Our target is an ATP-cone domain-containing protein from Candidatus Woesebacteria: MSGVLQIQKKDGSSQDYDRRKLLTSLIRAQATPEQAMRVATDIETWLVSQNIQVVKSDDIKARIMEDLNKINPDAAHAYEVYKKAVAEAQK

We start from this 92-residue minibinder: MESSRELLRIFEELLAEAAAEAENPHELFAAFIEQYAFRLAERGEISEEELDRVLDEAERFSEDASSEEIARRVESDPALRRAVRRFIRERR

The two are predicted to dock like this:
């Protein structure tokens, strides 16, 4: 993909959207491999539908949480805790 | 001895099984390896450093690396080999 989709964080910095990082985060949160792949695919479909090159971190996180919570609420909670811990470590 | 050839055959079997379950079999296989690596680390059977290496190798599995290249890496990394053996044992 020309121009990798960017995730814009609250501090104004950006990072590339990375399907593998999303999958690993979901697996760490104890989603099953099949659930993780489904969520990642749904997120990518949603991103394409937005027709944007930059997405806000809070927006993509909210969408991930919405999708994950429908199929694995415990993993959705663990994912939120994990992402919070990662954000704190990066400060 | 026959462990390199045996590992390649086992890996090819696992990819074929994953292909029956998903459109992206290398990615599904990598996700299963990550799952078992996290479990091994929780049990103390591999260190955090070993876990990090396995996660890096799983990422490479999800790319277009050949089955033979992946099998060689599995053979050469004891932690990755343990995760793969756990996967095989639990799916049989």
């Amino acid at each position: 993909m020309s121009g990798v989709l960017q995730i814009q964080k609250k501090d104004g910095s950006s990072q590339d959207y990375d399907r593998r990082k999303l999958l690993t985060s979901l697996i760490r949160a104890q989603a099953t491999p099949e659930q993780a792949m489904r969520v990642a695919t749904d997120i990518e479909t949603w991103l394409v539908s937005q027709n944007i090159q930059v997405v806000k971190s809070d927006d993509i996180k909210a969408r991930i949480m919405e999708d994950l919570n429908k199929i694995n609420p415990d993993a959705a909670h663990a994912y939120e805790v994990y992402k919070k811990a990662v954000a704190e470590a990066q400060k | 001895m026959e462990s390199s050839r045996e590992l390649l055959r086992i890996f090819e079997e696992l990819l074929a099984e994953a292909a029956a379950e998903a459109e992206n079999p290398h990615e599904l296989f990598a996700a299963f390896i990550e799952q078992y690596a996290f479990r091994l680390a929780e049990r103390g059977e591999i260190s955090e450093e070993e876990l990090d290496r396995v996660l890096d190798e799983a990422e490479r599995f999800s790319e277009d690396a050949s089955s033979e290249e992946i099998a060689r890496r599995v053979e050469s990394d004891p932690a990755l080999r343990r995760a793969v053996r756990r996967f095989i044992r639990e799916r049989r």

The site is a mostly helical patch of the target. Leu23, Ile27, Pro33 and Met37 offer nonpolar surface, with Arg19, Arg20, Thr24, Arg28, Gln30 and Glu34 supplying polar and charged groups. The binder meets it mainly with its second helix. Every structure and binding effect here is a prediction, and any of them may be mistaken.

## Mutant 1: Phe38Tyr

When introduced into this binder, Phe38Tyr is predicted to impair binding severely. Phe38 lies against the target's Thr24, Ile27 and Arg28, whereas the mutant cannot be placed reliably. Tyrosine adds only a hydroxyl, so perhaps this spot has no room or partner for one. The starting design remains the running best.

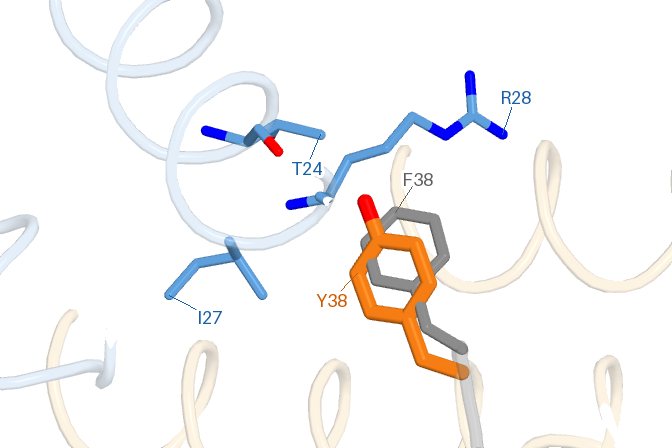
Phe38Tyr laid onto the earlier pose, with the old side chain gray, the new one orange, and the target's Thr24, Ile27 and Arg28 blue. These views use one predicted model apiece and draw its polar contacts as dashes; some don't hold up in repeat predictions, and the text doesn't count them.

## Mutant 2: Glu34Ser, Phe38Gln, Ala58Asp

Together, Glu34Ser, Phe38Gln and Ala58Asp appear to weaken predicted binding greatly, and no dependable pose emerges. The binder gives up its Phe38 ring and its Glu34, which pairs with the target's Arg20 and hydrogen-bonds to Thr24. Ala58 only grazes that arginine. We cannot divide the blame.

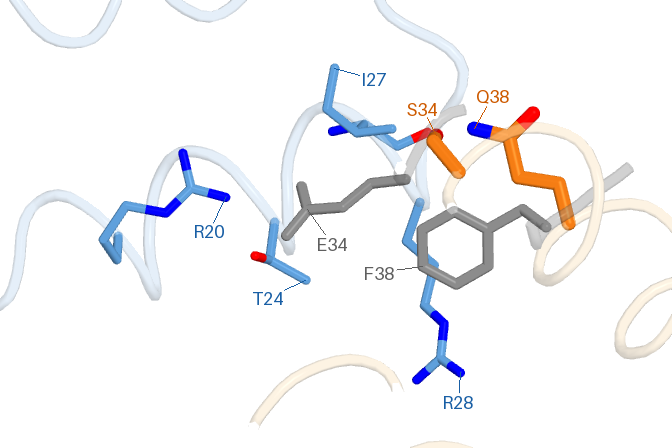
Phe38Gln and Glu34Ser laid onto the earlier pose, beside the target's Arg20, Thr24, Ile27 and Arg28.

## Mutant 3: Glu27Pro, Ala30Arg, Glu42Tyr

Introduce Glu27Pro, Ala30Arg and Glu42Tyr, and what you get is a steep decline in predicted binding. The pose becomes uncertain. Glu27 normally forms a salt bridge with the target's Arg19 and rests on Leu23 and Met37. Proline removes that charge and may distort the helix, while the new arginine could repel the target's Arg20. Glu42 only brushes the target's Gln30.

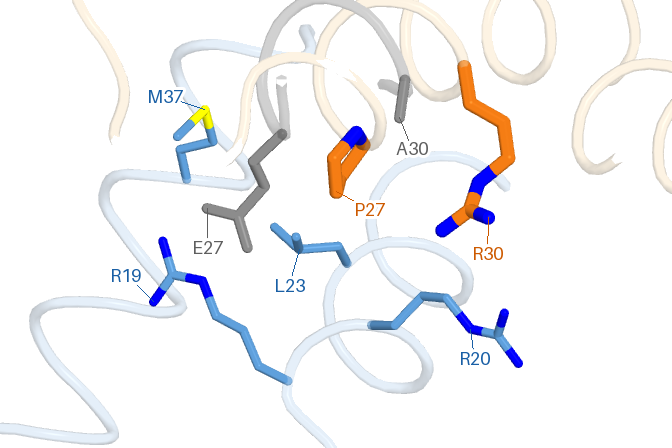
Glu27Pro and Ala30Arg with the target's Arg19, Arg20, Leu23 and Met37.

## Mutant 4: Ala31Val

Ala31Val we classify as affinity-enhancing in the prediction. Alanine touches the target's Ile27 and Pro33; valine keeps both and reaches Leu23, probably filling spare nonpolar space. The binder's Glu21 and Leu28 also lose contact with the target's Glu34, which for Glu21 ends a like-charge encounter. This becomes the running best.

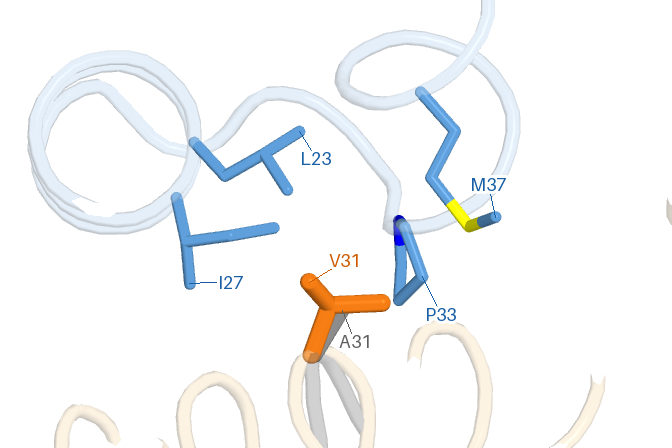
Ala31Val among the target's Leu23, Ile27, Pro33 and Met37.

## Mutant 5: Glu34Met

Placed in the running best, Glu34Met is expected to impair binding. The glutamate both hydrogen-bonds to the target's Thr24 and lies against it. Methionine contacts the target's Ile27 instead, which apparently does not repay the loss. We keep glutamate.

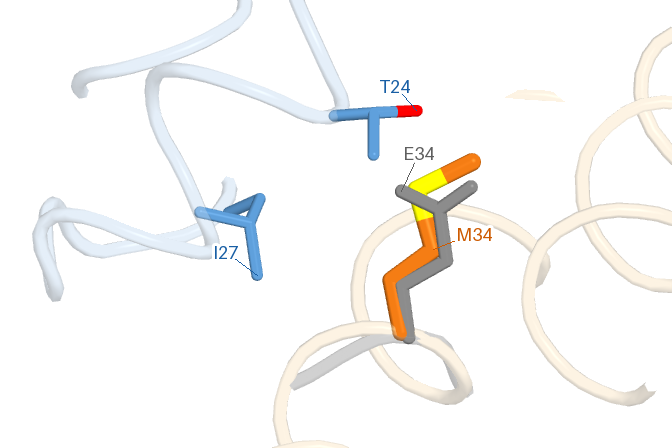
Glu34Met with the target's Thr24 and Ile27.

## Mutant 6: Phe32Tyr, Asp56Glu, Ala65Pro

Phe32Tyr, Asp56Glu and Ala65Pro appear to leave predicted binding about the same. Tyrosine keeps the ring on the target's Pro33 and adds a hydrogen bond to the target's Glu34, while the other two positions make no lasting contact. An extra hydrogen bond need not bring a net gain, and the running best stays.

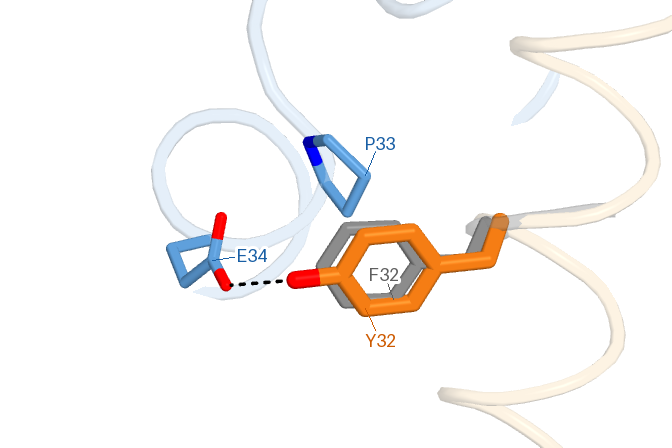
Phe32Tyr with the target's Pro33 and Glu34.

## Mutant 7: Glu34Asn

Introduce Glu34Asn and you get a decline in computed binding. Asparagine retains the hydrogen bond to the target's Thr24 but no longer nestles against it. So that bond alone seems insufficient, and glutamate's length or charge may count too.

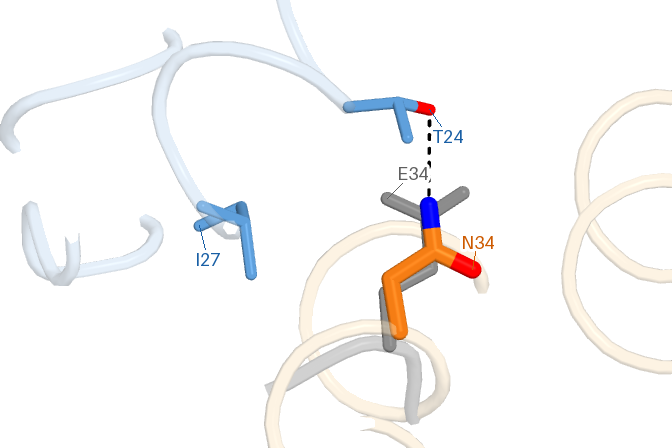
Glu34Asn with the target's Thr24 and Ile27.

## Mutant 8: Phe32Tyr, Gln35His, Glu42Arg

For Phe32Tyr with Gln35His and Glu42Arg, the predicted classification is strongly affinity-enhancing. Tyr32 again bonds to the target's Glu34, and histidine replaces glutamine against the target's Pro33, putting a second ring on that proline. Arg42 lies along the target's Gln30, where glutamate made a hydrogen bond.

The earlier mutant containing Tyr32 showed no gain, which hints at the other two substitutions, but none is isolated here. All three enter the running best.

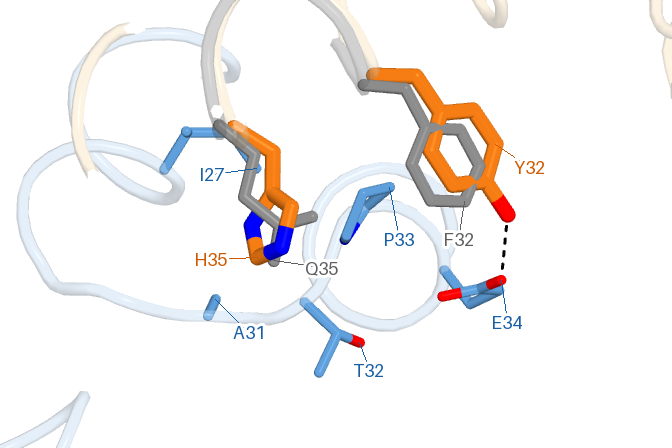
Gln35His and Phe32Tyr with the target's Ile27, Ala31, Thr32, Pro33 and Glu34.

## Mutant 9: Glu23Val, Glu34Met, Phe87Leu

When introduced together, Glu23Val, Glu34Met and Phe87Leu are predicted to impair binding. Val23 gains a contact with the target's Met37, and position 87 stays off the interface. Met34 touches the target's Thr24 this time, but without the hydrogen bond. That fits the earlier methionine result, though the other substitutions may contribute.

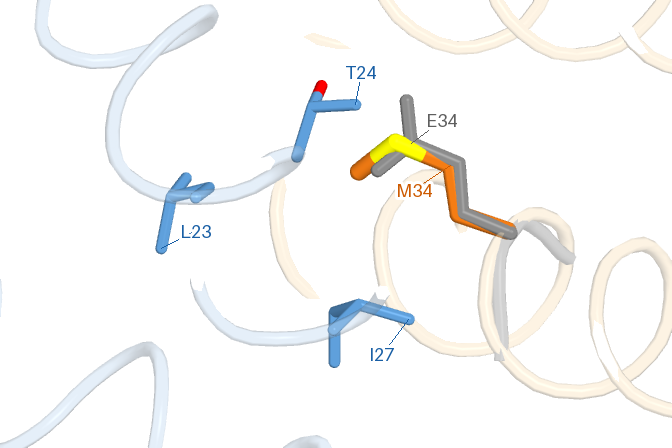
Glu34Met with the target's Leu23, Thr24 and Ile27.

## Mutant 10: Phe38Gln

Phe38Gln, now alone, appears to cut predicted binding sharply. Glutamine hydrogen-bonds to the target's backbone at Ile27 and Arg28, but the ring's broad contact is gone, and the binder's Arg42 leaves the target's Gln30. Polar bonds seem a poor exchange for nonpolar coverage here.

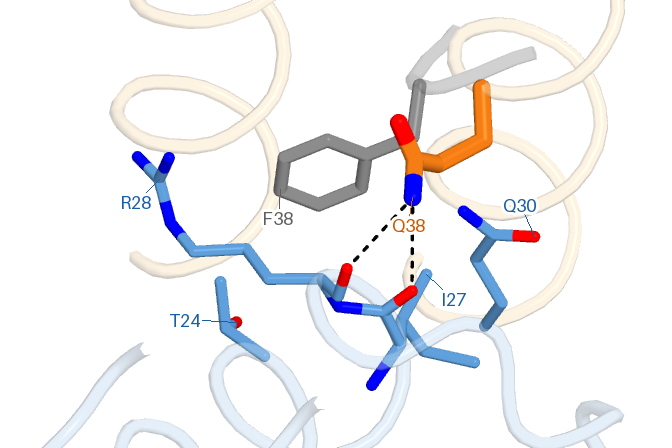
Phe38Gln with the target's Thr24, Ile27, Arg28 and Gln30.

## Mutant 11: Phe38Met

Introduce Phe38Met and the result is a decline in modelled binding. Methionine still covers the target's Ile27 and Arg28 but misses Thr24, and the binder's Glu34 also stops resting on that threonine. Being hydrophobic is apparently not enough; shape probably matters too.

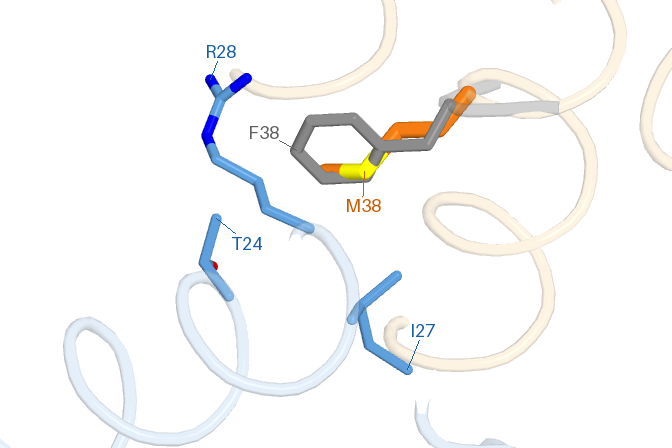
Phe38Met with the target's Thr24, Ile27 and Arg28.

## Mutant 12: Met1Asn

Met1Asn comes out as essentially affinity-neutral in the prediction. Neither side chain at the binder's tip holds a contact with the target, so this is unsurprising. The running best is unchanged.

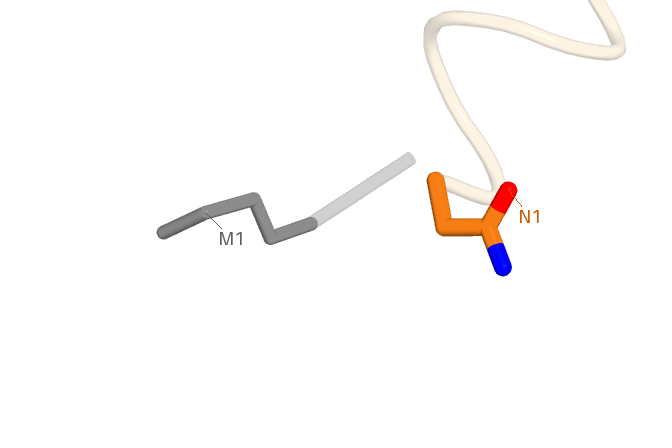
Met1Asn, with the old binder laid onto the new pose and no target residue near enough to draw.

## Mutant 13: Phe38Thr

In this binder, Phe38Thr is expected to impair binding. The short threonine scarcely reaches the target's Ile27. Elsewhere, the binder's Arg42 gains a hydrogen bond to the target's Gln30, while the binder's Asp52 forms a salt bridge with the target's Arg28 and Leu55 settles against it. These gains may soften the loss of the ring, but they do not cancel it.

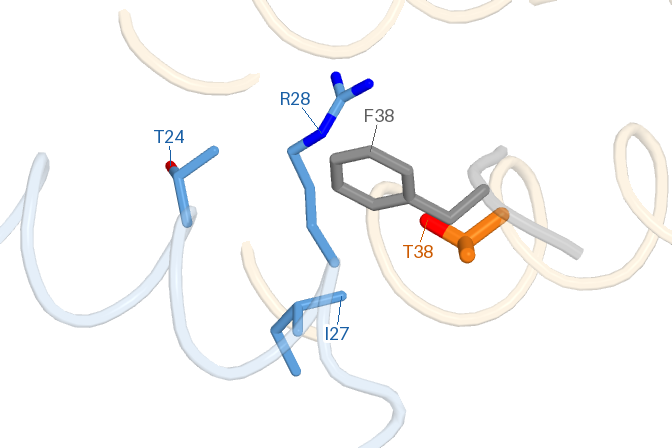
Phe38Thr with the target's Thr24, Ile27 and Arg28.

## Mutant 14: Glu27Val, Glu34Tyr, Arg42Glu

Glu27Val, Glu34Tyr and Arg42Glu appear to damage predicted binding badly, leaving no trustworthy pose. They replace the side chains that engage the target's Arg19, Thr24 and Gln30, respectively. That disturbs the whole length of the interface, so we cannot single one out.

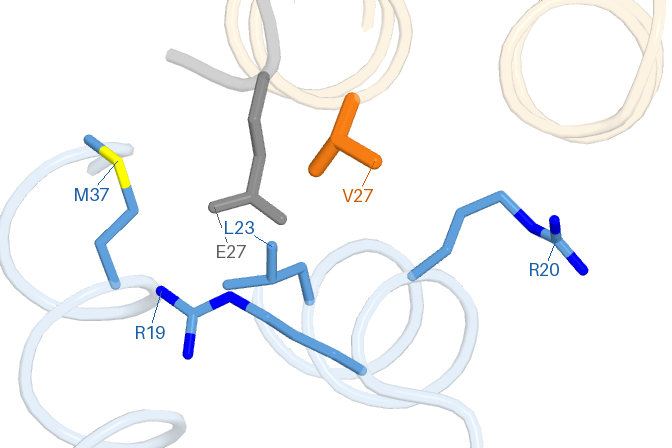
Glu27Val with the target's Arg19, Arg20, Leu23 and Met37.

## Mutant 15: Leu28Val, Phe38Gln, Glu63Lys

Introduce Leu28Val, Phe38Gln and Glu63Lys, and predicted binding declines. Valine almost loses leucine's contact with the target's Met37, and Gln38 rests only on the target's Arg28. Position 63 makes no stable contact, while the binder's His35 picks up the target's Ile27. The drop is milder than with Phe38Gln alone, and the contacts do not clearly explain why.

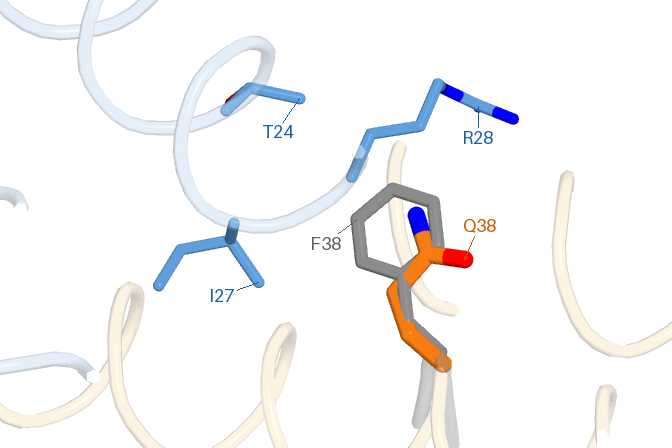
Phe38Gln with the target's Thr24, Ile27 and Arg28.

## Mutant 16: His35Asp

We classify His35Asp as affinity-reducing, by prediction. Aspartate still touches the target's Pro33, and the binder's Leu55 even gains a contact with the target's Thr24, so lost contacts are not the explanation. A small, charged group may simply suit the proline's nonpolar face less well than a ring does.

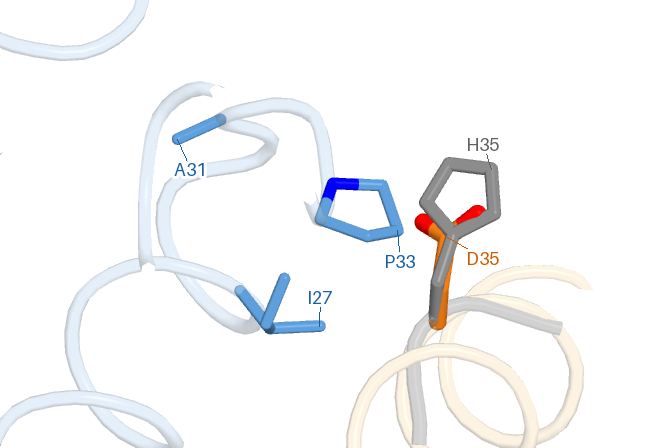
His35Asp with the target's Ile27, Ala31 and Pro33.

## Mutant 17: Arg42Ile

When introduced into the running best, Arg42Ile is predicted to impair binding greatly. Arginine extends along the target's Gln30, whereas isoleucine hardly reaches it, and the binder's Glu34 loses its snug fit against the target's Thr24. A long side chain with a polar tip probably suits this edge better than a branched, nonpolar one.

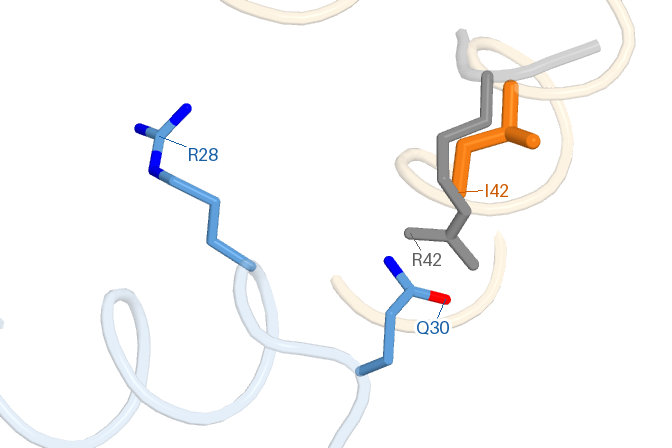
Arg42Ile with the target's Arg28 and Gln30.

## What the predictions favor

The best design overall is mutant 8, carrying Ala31Val, Phe32Tyr, Gln35His and Glu42Arg. It has a confidently modelled interface and is predicted to bind far better than the start.

Here is its sequence: MESSRELLRIFEELLAEAAAEAENPHELFAVYIEHYAFRLARRGEISEEELDRVLDEAERFSEDASSEEIARRVESDPALRRAVRRFIRERR

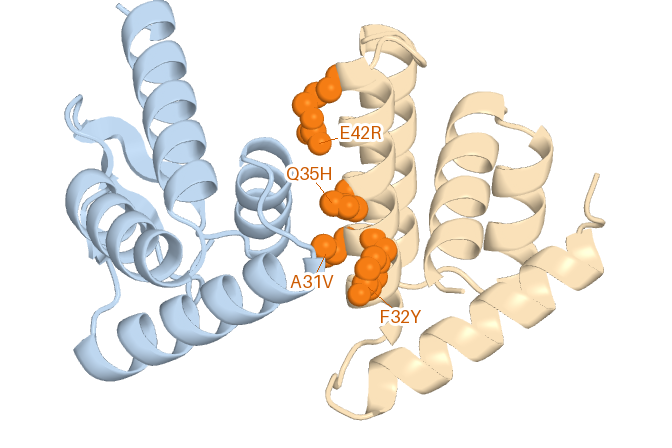
The final complex, with the target pale blue, the binder pale orange, and side chains that differ from the start as orange spheres.

So what does this target want? The predictions favor one helix with a closely fitted nonpolar center. That means valine at binder position 31, against the target's Leu23, Ile27 and Pro33, and phenylalanine at 38, across the target's Thr24, Ile27 and Arg28. Glutamate at 34 supplies both a hydrogen bond and close contact with the target's Thr24.

They also favor, as a set, rings at 32 and 35 against the target's Pro33 and arginine at 42 along its Gln30. Glu27, paired with the target's Arg19, and Leu28, on its Met37, look worth keeping, though neither is tested alone.

They argue against tyrosine, glutamine, methionine or threonine at 38, methionine or asparagine at 34, aspartate at 35 and isoleucine at 42. Above all, avoid trading a well-fitted side chain for a new hydrogen bond or salt bridge.